Scientist: The target is a ricin B lectin domain-containing protein from Streptomyces, possibly just one domain of it, and the binder is a 67-residue miniprotein.

Target: MVNKLGTRLARAAAALAVACGVGVTGATAAHADGGTAYGWQIGHDYIIGSHWSGGCLDDSNDFGLRTYECNQNSVDGGWQRWRVTNWSSGYGQLKNVNTGRCLDWSADFGLRTYDCNTPSFTNGYQKWALEFFTTSYGSTIQVVRNGINAPWNCLDESEYGVRGYPCNDPSKNSGYQSWWVDNAY

Starting binder: VLAELIQLLAEAYFILKQLEAEEEADDSASDSDSDSDSDSRRRRRRMRRRLRRIARSFQWRLRRILA

Structure prediction before any mutation:
């Protein structure tokens, strides 16, 4: 049963993944590079979900940065809602609507939420590119890459939790660095 | 609505490929009810928990799109 249903859905998903990849390249992004063409739009709110865990990126004062089960109350309350508050060259600064903190990665502190500030955006710590990646299965997924290149780190989730980890194609194909991004509206 | 449904179907493909890989691992891994490999048991429990969360997330996103 699962194999037959999986095969039918796999074929449909592969065909629609190609269409979806073309469909996410909007007019604003058509004038930028191709990798983040759909991209972040300043002032817009997003839900960021993990293909590895099925959870949504979540920040709270009680639990900190994590993935947690996606649910409408947490989106409406801001815990699973990420606002683009700055933008440059395809990179967005991602502010959590509930906590007011920004997604941040550095070699010294790892992945965290931290006070939103312009120097940390400009220097790469709070810069996040939304990139498309075509998996070995033919699906198009989204990669959330940090702006620090020493080396490039991607939003990553595994049994070790959510973290920044060197971007690599095996992890993108296996779900660890594979995400979906929806308008929260 | 259509663009969101197309994106969701593409992601379902990814999930189903992961399920197929897990079925192959389960079929070839275990020595029936012996349980001396605690890492293997822990990985299977974590995988089942993970797949249940992915399924709930998929259902939740679908309900948002159709609402």
């Amino acid at each position: 049963m699962v194999n037959k249903l999986g095969t039918r859905l796999a074929r449909a998903a592969a065909a629609l993944a190609v269409a979806c990849g073309v469909g996410v390249t909007g007019a604003t992004a058509a004038h930028a590079d191709g990798g983040t063409a759909y991209g972040w739009q300043i002032g817009h709110d997003y839900i960021i979900g993990s293909h590895w865990s099925g959870g949504c990126l979540d920040d709270s004062n009680d639990f900190g940065l994590r993935t947690y089960e996606c649910n409408q109350n947490s989106v409406d309350g801001g815990w699973q809602r990420w606002r683009v508050t700055n933008w440059s060259s395809g990179y967005g600064q991602l502010k959590n609507v509930n906590t007011g903190r920004c997604l941040d990665w550095s070699a010294d502190f790892g992945l965290r939420t931290y006070d939103c500030n312009t120097p940390s955006f400009t220097n790469g710590y709070q810069k996040w590119a939304l990139e498309f990646f075509t998996t070995s299965y033919g699906s198009t997924i989204q990669v959330v890459r940090n702006g620090i290149n020493a080396p490039w780190n991607c939003l990553d989730e595994s049994e070790y939790g959510v973290r920044g980890y060197p971007c690599n194609d095996p992890s993108k194909n296996s779900g660890y660095q594979s995400w979906w991004v929806d308008n929260a509206y | 609505v259509l663009a969101e449904l197309i994106q969701l179907l593409a992601e379902a493909y990814f999930i189903l490929k992961q399920l197929e890989a897990e079925e192959e691992a389960d079929d070839s891994a275990s020595d029936s009810d012996s349980d001396s490999d605690s890492d293997s048991r822990r990985r299977r429990r974590r995988m089942r928990r993970r797949l249940r969360r992915i399924a709930r997330s998929f259902q939740w996103r679908l309900r948002r799109i159709l609402a």

How does the binder sit?

Colleague: All structures and binding effects here are computed, not measured. The binder presents two helices. The first lies against the target's His51, Tyr137 and the loop around Gly175. The second runs past the target's Trp52 to Gly54, toward Ile47, Trp180 and Asp182. This design is our initial baseline, the best so far, on which each step builds.

Scientist: Take Phe14Ser with Trp60Asn. Phe14 rests against the target's His51, Thr135, Gly175 and Ser178, while Trp60 covers its Ile47, Cys70 to Gln72, and Val75.

Colleague: Computed binding goes down sharply, and no reliable pose emerges. Losing two aromatic rings probably removes much buried surface, though their shares can't be separated.

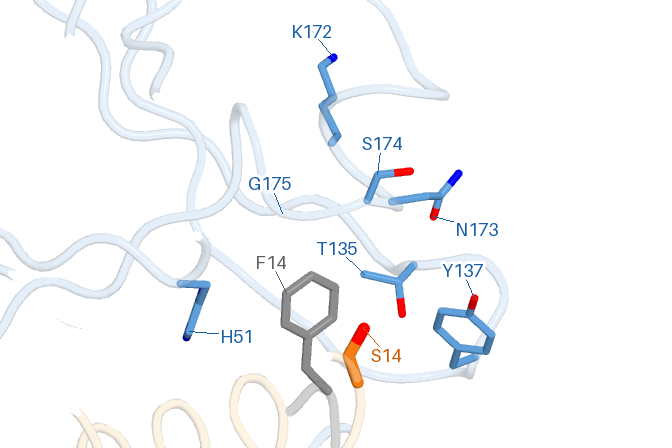
Phe14Ser overlaid on the baseline pose near target His51, Thr135 and Gly175, with the old side chain gray, the new one orange and target residues blue. The close-ups each come from a single predicted structure, whose polar contacts are dashed; only those that persist from model to model count as bonds in the text.

Scientist: What about Tyr13Leu with Trp60Glu? Tyr13 touches the target's Ala14, Tyr137 and Ser139 and hydrogen-bonds to the Tyr137 backbone. Trp60 covers the Ile47 patch.

Colleague: That ranks far worse, with placement uncertain. Leucine can't make that side-chain bond, and glutamate likely suits a partly nonpolar patch poorly.

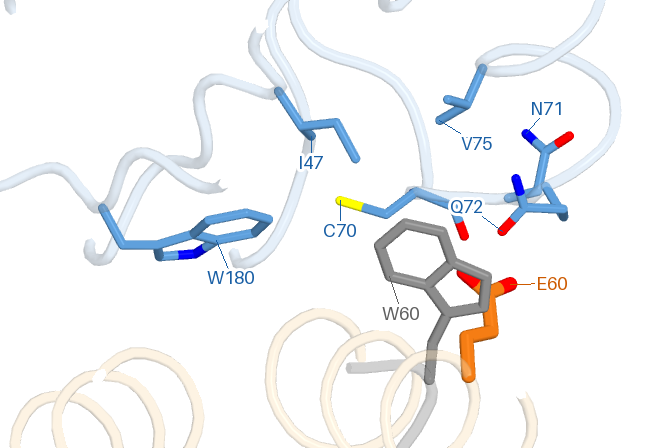
Trp60Glu overlaid on the baseline pose, with target Ile47, Val75 and Trp180.

Scientist: And Arg46Asn with Arg64Thr? The arginines form salt bridges with the target's Glu159 and Asp182, respectively, and Arg64 also bonds to its Asn183 backbone.

Colleague: The predicted effect is strongly negative, without a trustworthy pose. Short, neutral side chains can replace neither bridge, which may explain it.

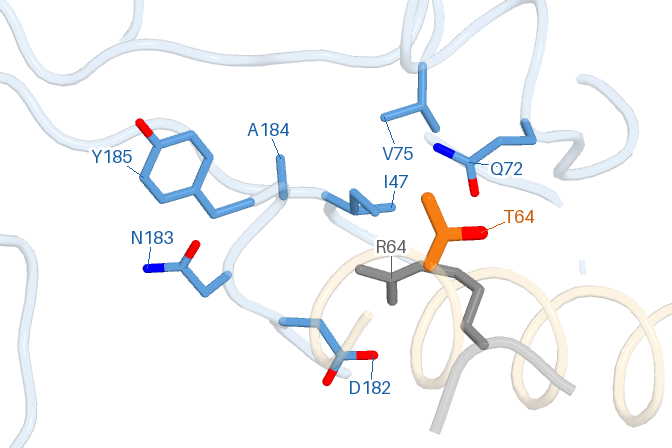
Arg64Thr overlaid on the baseline pose, with target Asp182 and Asn183.

Scientist: Next is Gln18Gly with Arg56Pro. Gln18 bonds to the target's Ser174 backbone, and Arg56 pairs with its Glu69.

Colleague: It is expected to hurt, and the pose is unresolved. Beyond removing those side chains, glycine and proline both tend to destabilize helices.

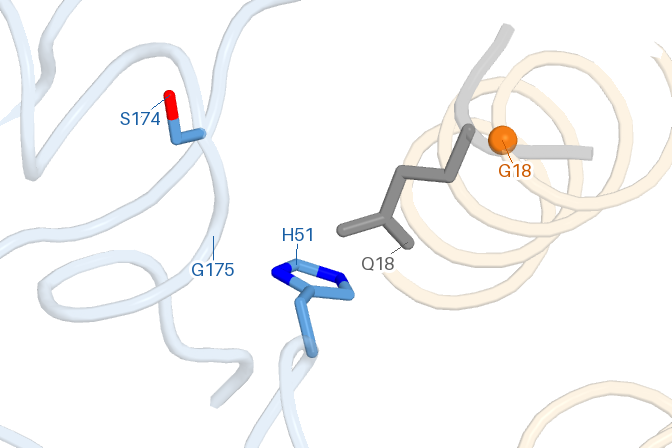
Gln18Gly overlaid on the baseline pose, with target Ser174 and Gly175.

Scientist: How about Glu23Asp with Arg50Thr? Glu23 grazes the target's Val2 and Asn3. Arg50 lies against its Trp52 and Ser53, bonding to the Trp52 backbone.

Colleague: Computed binding is about level, in a different pose. Asp23 has no lasting contact, while Thr50 meets the target's Tyr137 and Ser174, bonding to the latter's backbone. The new contacts may offset the old.

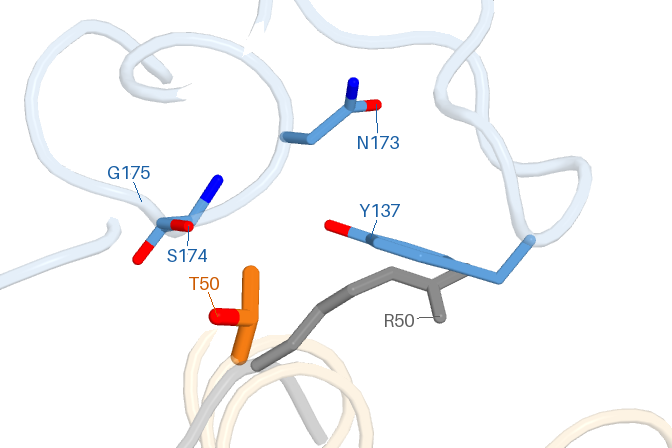
Arg50Thr near target Tyr137 and Ser174, with the old binder overlaid on the new pose.

Scientist: Suppose we combine Phe14Asn and Arg50Tyr, changing the residues beside the target's His51 and Trp52.

Colleague: It ranks about the same, and the pose shifts. Asn14 only brushes the target's Gly138 and Ser139, but Tyr50 contacts its His51, Asn173 to Gly175, and Ser178, hydrogen-bonding to that serine. Tyrosine takes over part of Phe14's site, so one ring may substitute for another.

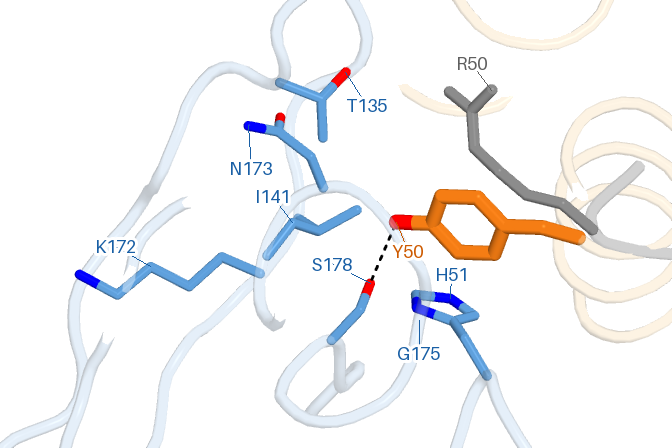
Arg50Tyr near target His51, Gly175 and Ser178, with the old binder overlaid on the new pose.

Scientist: Then Arg61Glu with Arg64Asn? Both arginines pair with the target's Asp182, and Arg61 also leans on its Trp180.

Colleague: Predicted binding goes down steeply, with no dependable pose. Removing both positive charges and adding a negative one near an aspartate is probably unfavorable.

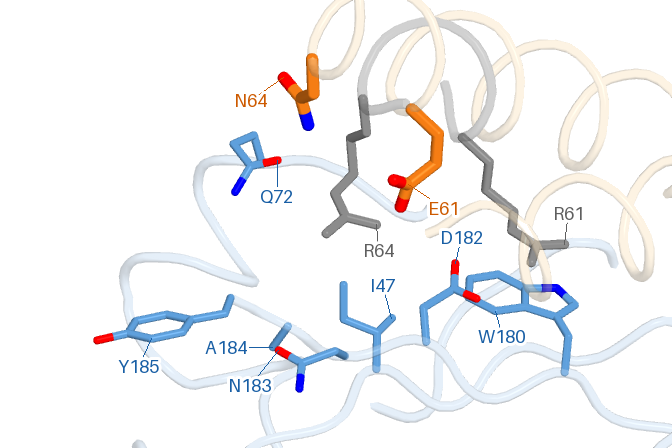
Arg64Asn and Arg61Glu overlaid on the baseline pose, with target Trp180 and Asp182.

Scientist: What of Arg53Gln with Arg61Leu? Arg53 skims the target's Ser53 and Gly54, while Arg61 holds its Trp180 and Asp182.

Colleague: This ranks far worse and has no clear placement. I suspect the lost salt bridge, since Arg53 contributes little contact.

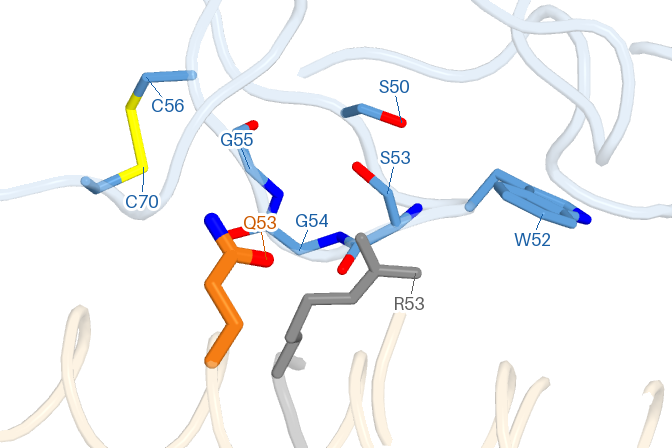
Arg53Gln overlaid on the baseline pose, with target Ser53 and Gly54.

Scientist: Consider Glu11Tyr with Arg61Phe. Both original residues touch the target's Trp180, and Glu11 also meets its His51.

Colleague: The predicted effect is very negative, and the pose is uncertain. Phenylalanine could lie against tryptophan but can't pair with aspartate. Tyrosine might also crowd the site.

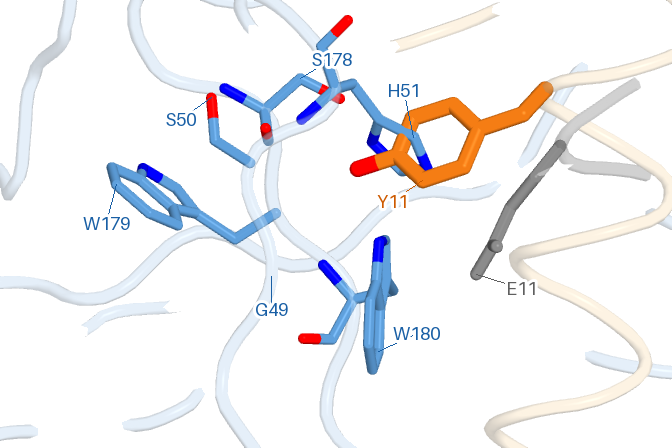
Glu11Tyr overlaid on the baseline pose, with target His51 and Trp180.

Scientist: And Leu16His with Arg64Ser? The binder's Leu16 touches the target's Leu9, and Arg64 reaches its Asp182 and Asn183.

Colleague: Expect it to hurt badly, with no convincing pose. Histidine makes a nonpolar contact more polar, and serine lacks arginine's reach and charge. Either could matter.

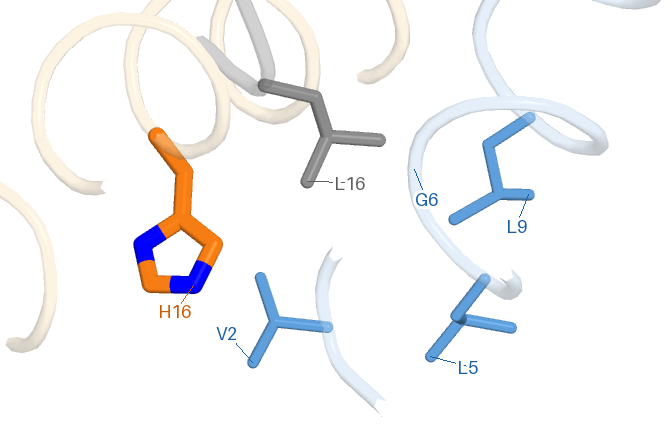
Leu16His overlaid on the baseline pose, with target Leu5 and Leu9.

Scientist: How do Arg50Ser and Arg61Gln fare? The arginines sit against the target's Trp52 and Trp180, respectively.

Colleague: They rank far worse, and no pose is credible. Other replacements at binder position 50 are tolerated, while every pair removing Arg61 falls, so its loss is the likelier cause.

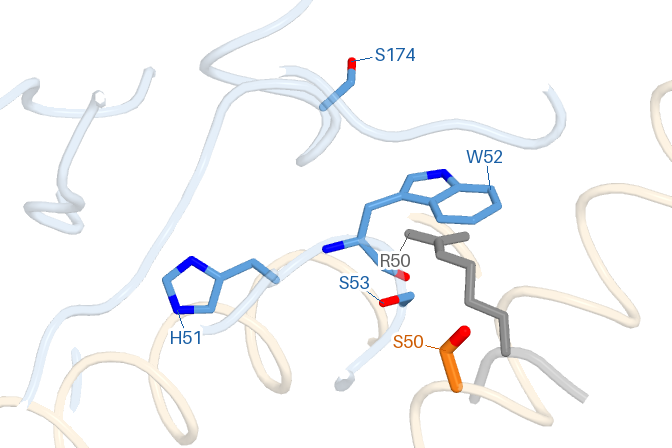
Arg50Ser overlaid on the baseline pose, with target Trp52 and Ser53.

Scientist: Now Ala10Glu with Trp60Phe. Ala10 hardly reaches the target's Ser139, and Trp60 covers the patch around its Ile47.

Colleague: Computed binding goes up greatly, making this the baseline. The pose shifts, and Glu10 makes a backbone hydrogen bond with the target's Ser139. Phe60 keeps most of the patch, trading target Val75 for Trp180, while the binder's Arg64 gains target Ile47 and the Ala184 backbone. A smaller ring may let the helix settle while preserving the nonpolar cover that asparagine and glutamate lack. Neither mutation can be credited alone.

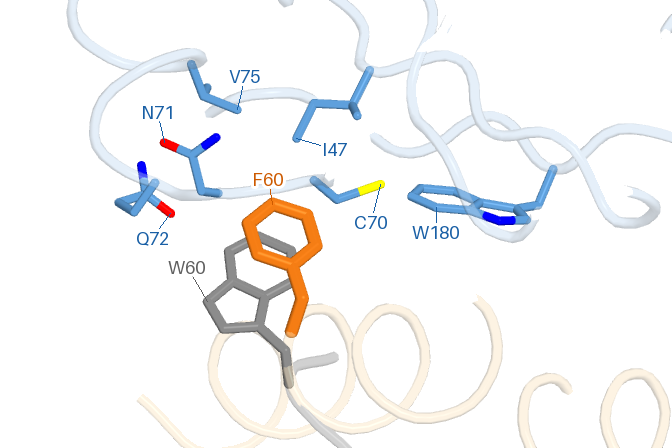
Trp60Phe near target Ile47, Gln72 and Trp180, with the old binder overlaid on the new pose.

Scientist: From there, Ile15Val with Arg53Lys? Ile15 touches the target's His51, and Arg53 now rests on its Ser53 and Gly54.

Colleague: It ranks better and becomes the baseline. With another shift in pose, Val15 keeps target His51 and Lys53 keeps target Gly54. These contacts don't explain the gain.

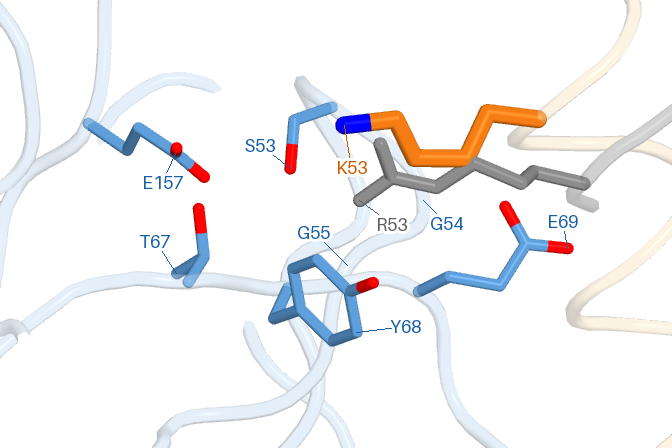
Arg53Lys with target Ser53, Gly54 and Glu69.

Scientist: What about Gln18Arg with Leu51Arg? Gln18 touches the target's Ser174 and bonds to its backbone. Leu51 has no regular partner.

Colleague: The predicted effect is positive, so both carry forward. Arg18 retains those contacts and also lies against and hydrogen-bonds to the target's Tyr137, although binder Phe14 loses target His51. Arg51 stays clear of the target, so Arg18's longer reach is the plausible, though unisolated, cause.

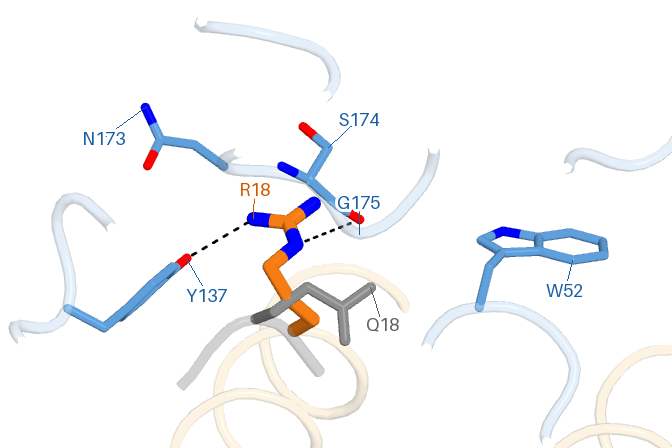
Gln18Arg with target Tyr137 and Ser174.

Scientist: Take Asp35Leu with Ile54His. Asp35 makes no consistent contact, and Ile54 sits on the target's Ser53 and Gly54.

Colleague: Computed binding holds roughly steady, so the baseline stands. Leu35 stays away, while His54 adds contact with the target's His51 and bonds to its Trp52 and Gly54 backbones. The binder's Glu10 and Glu11 each lose a hydrogen bond, perhaps cancelling the benefit.

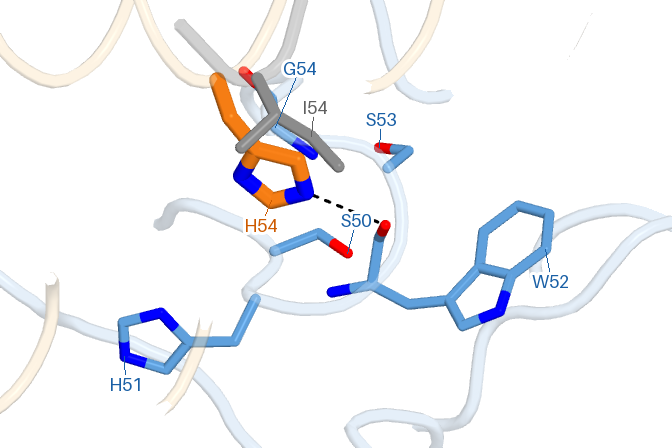
Ile54His with target His51, Trp52 and Gly54.

Scientist: And Ile54His, at that same site, with Glu11Asp? Glu11 currently hydrogen-bonds to the target's His51.

Colleague: Again the ranking is about equal. His54 bonds to the backbones of target His51, Trp52 and Gly54, but the shorter Asp11 touches His51 without its bond. It looks like another even trade.

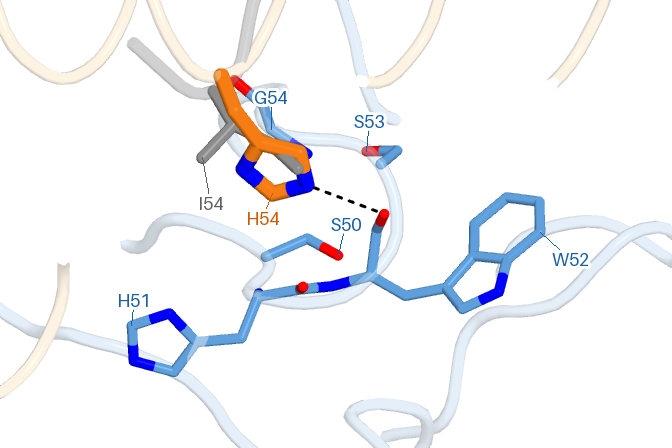
Ile54His with target His51 through Gly54.

Scientist: How about Ile54Val with Arg56Pro? Ile54 covers the target's Ser53 and Gly54, and Arg56 pairs with its Glu69.

Colleague: That is expected to hurt a great deal. The pose moves, Val54 scarcely reaches its partners, and Pro56 has no stable contact. Both proline variants fall, suggesting a cost from helix distortion or the missing salt bridge.

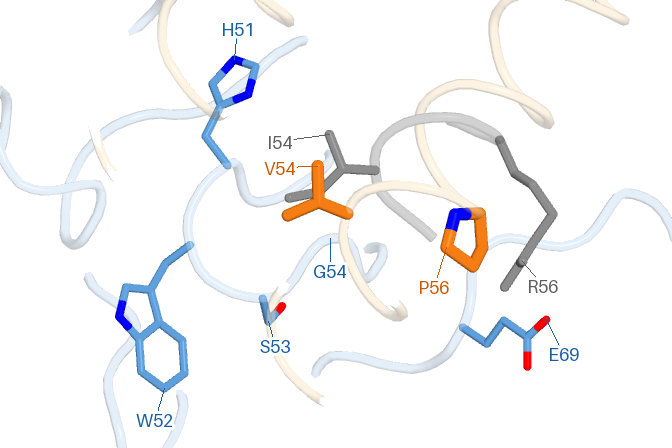
Ile54Val and Arg56Pro with target Ser53, Gly54 and Glu69.

Scientist: And Glu10Ser with Tyr13Thr? Glu10 bonds to the target's Ser139 and Thr140 backbone, while Tyr13 now only grazes its Tyr137 and Ser139.

Colleague: The predicted effect is neutral, leaving the baseline unchanged. Ser10 keeps the backbone bond with target Ser139 and adds another bond to it, while Thr13 loses contact. Neither original side chain seems essential in this pose.

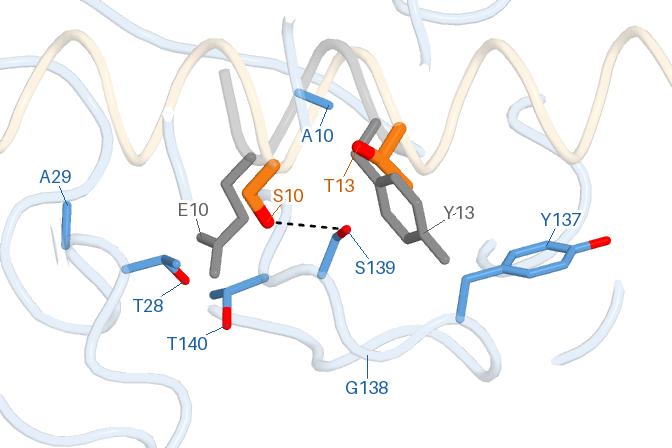
Glu10Ser and Tyr13Thr with target Tyr137, Ser139 and Thr140.

Scientist: Which design comes out best overall?

Colleague: The one carrying Ala10Glu, Ile15Val, Gln18Arg, Leu51Arg, Arg53Lys and Trp60Phe. It ranks far better than the start, with a confidently predicted interface.

Final binder: VLAELIQLLEEAYFVLKRLEAEEEADDSASDSDSDSDSDSRRRRRRMRRRRRKIARSFQFRLRRILA

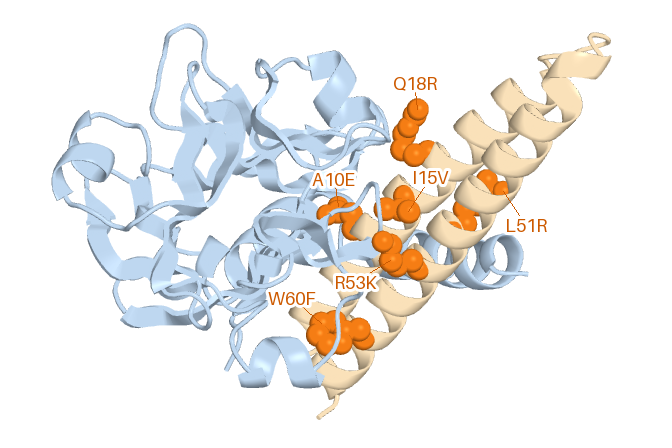
The whole final complex, with the target pale blue, the binder pale orange and side chains that differ from the start as orange spheres.

Scientist: So what does this target want?

Colleague: The predictions favor aromatic rings at two sites: binder Phe60 against target Ile47 and Trp180, and binder Phe14 among target Thr135, Tyr137 and Gly175. They also favor arginine at binder position 18 for target Tyr137 and Ser174, at 56 for Glu69, at 61 for Trp180 and Asp182, and at 64 for Gln72 and the Asn183 and Ala184 backbones. Binder positions 10, 13, 50 and 54 allow some variation.

They argue against asparagine or glutamate at binder position 60, proline at 56, and replacing Arg61 or Arg64. Because all mutations come in pairs, these preferences remain inferences.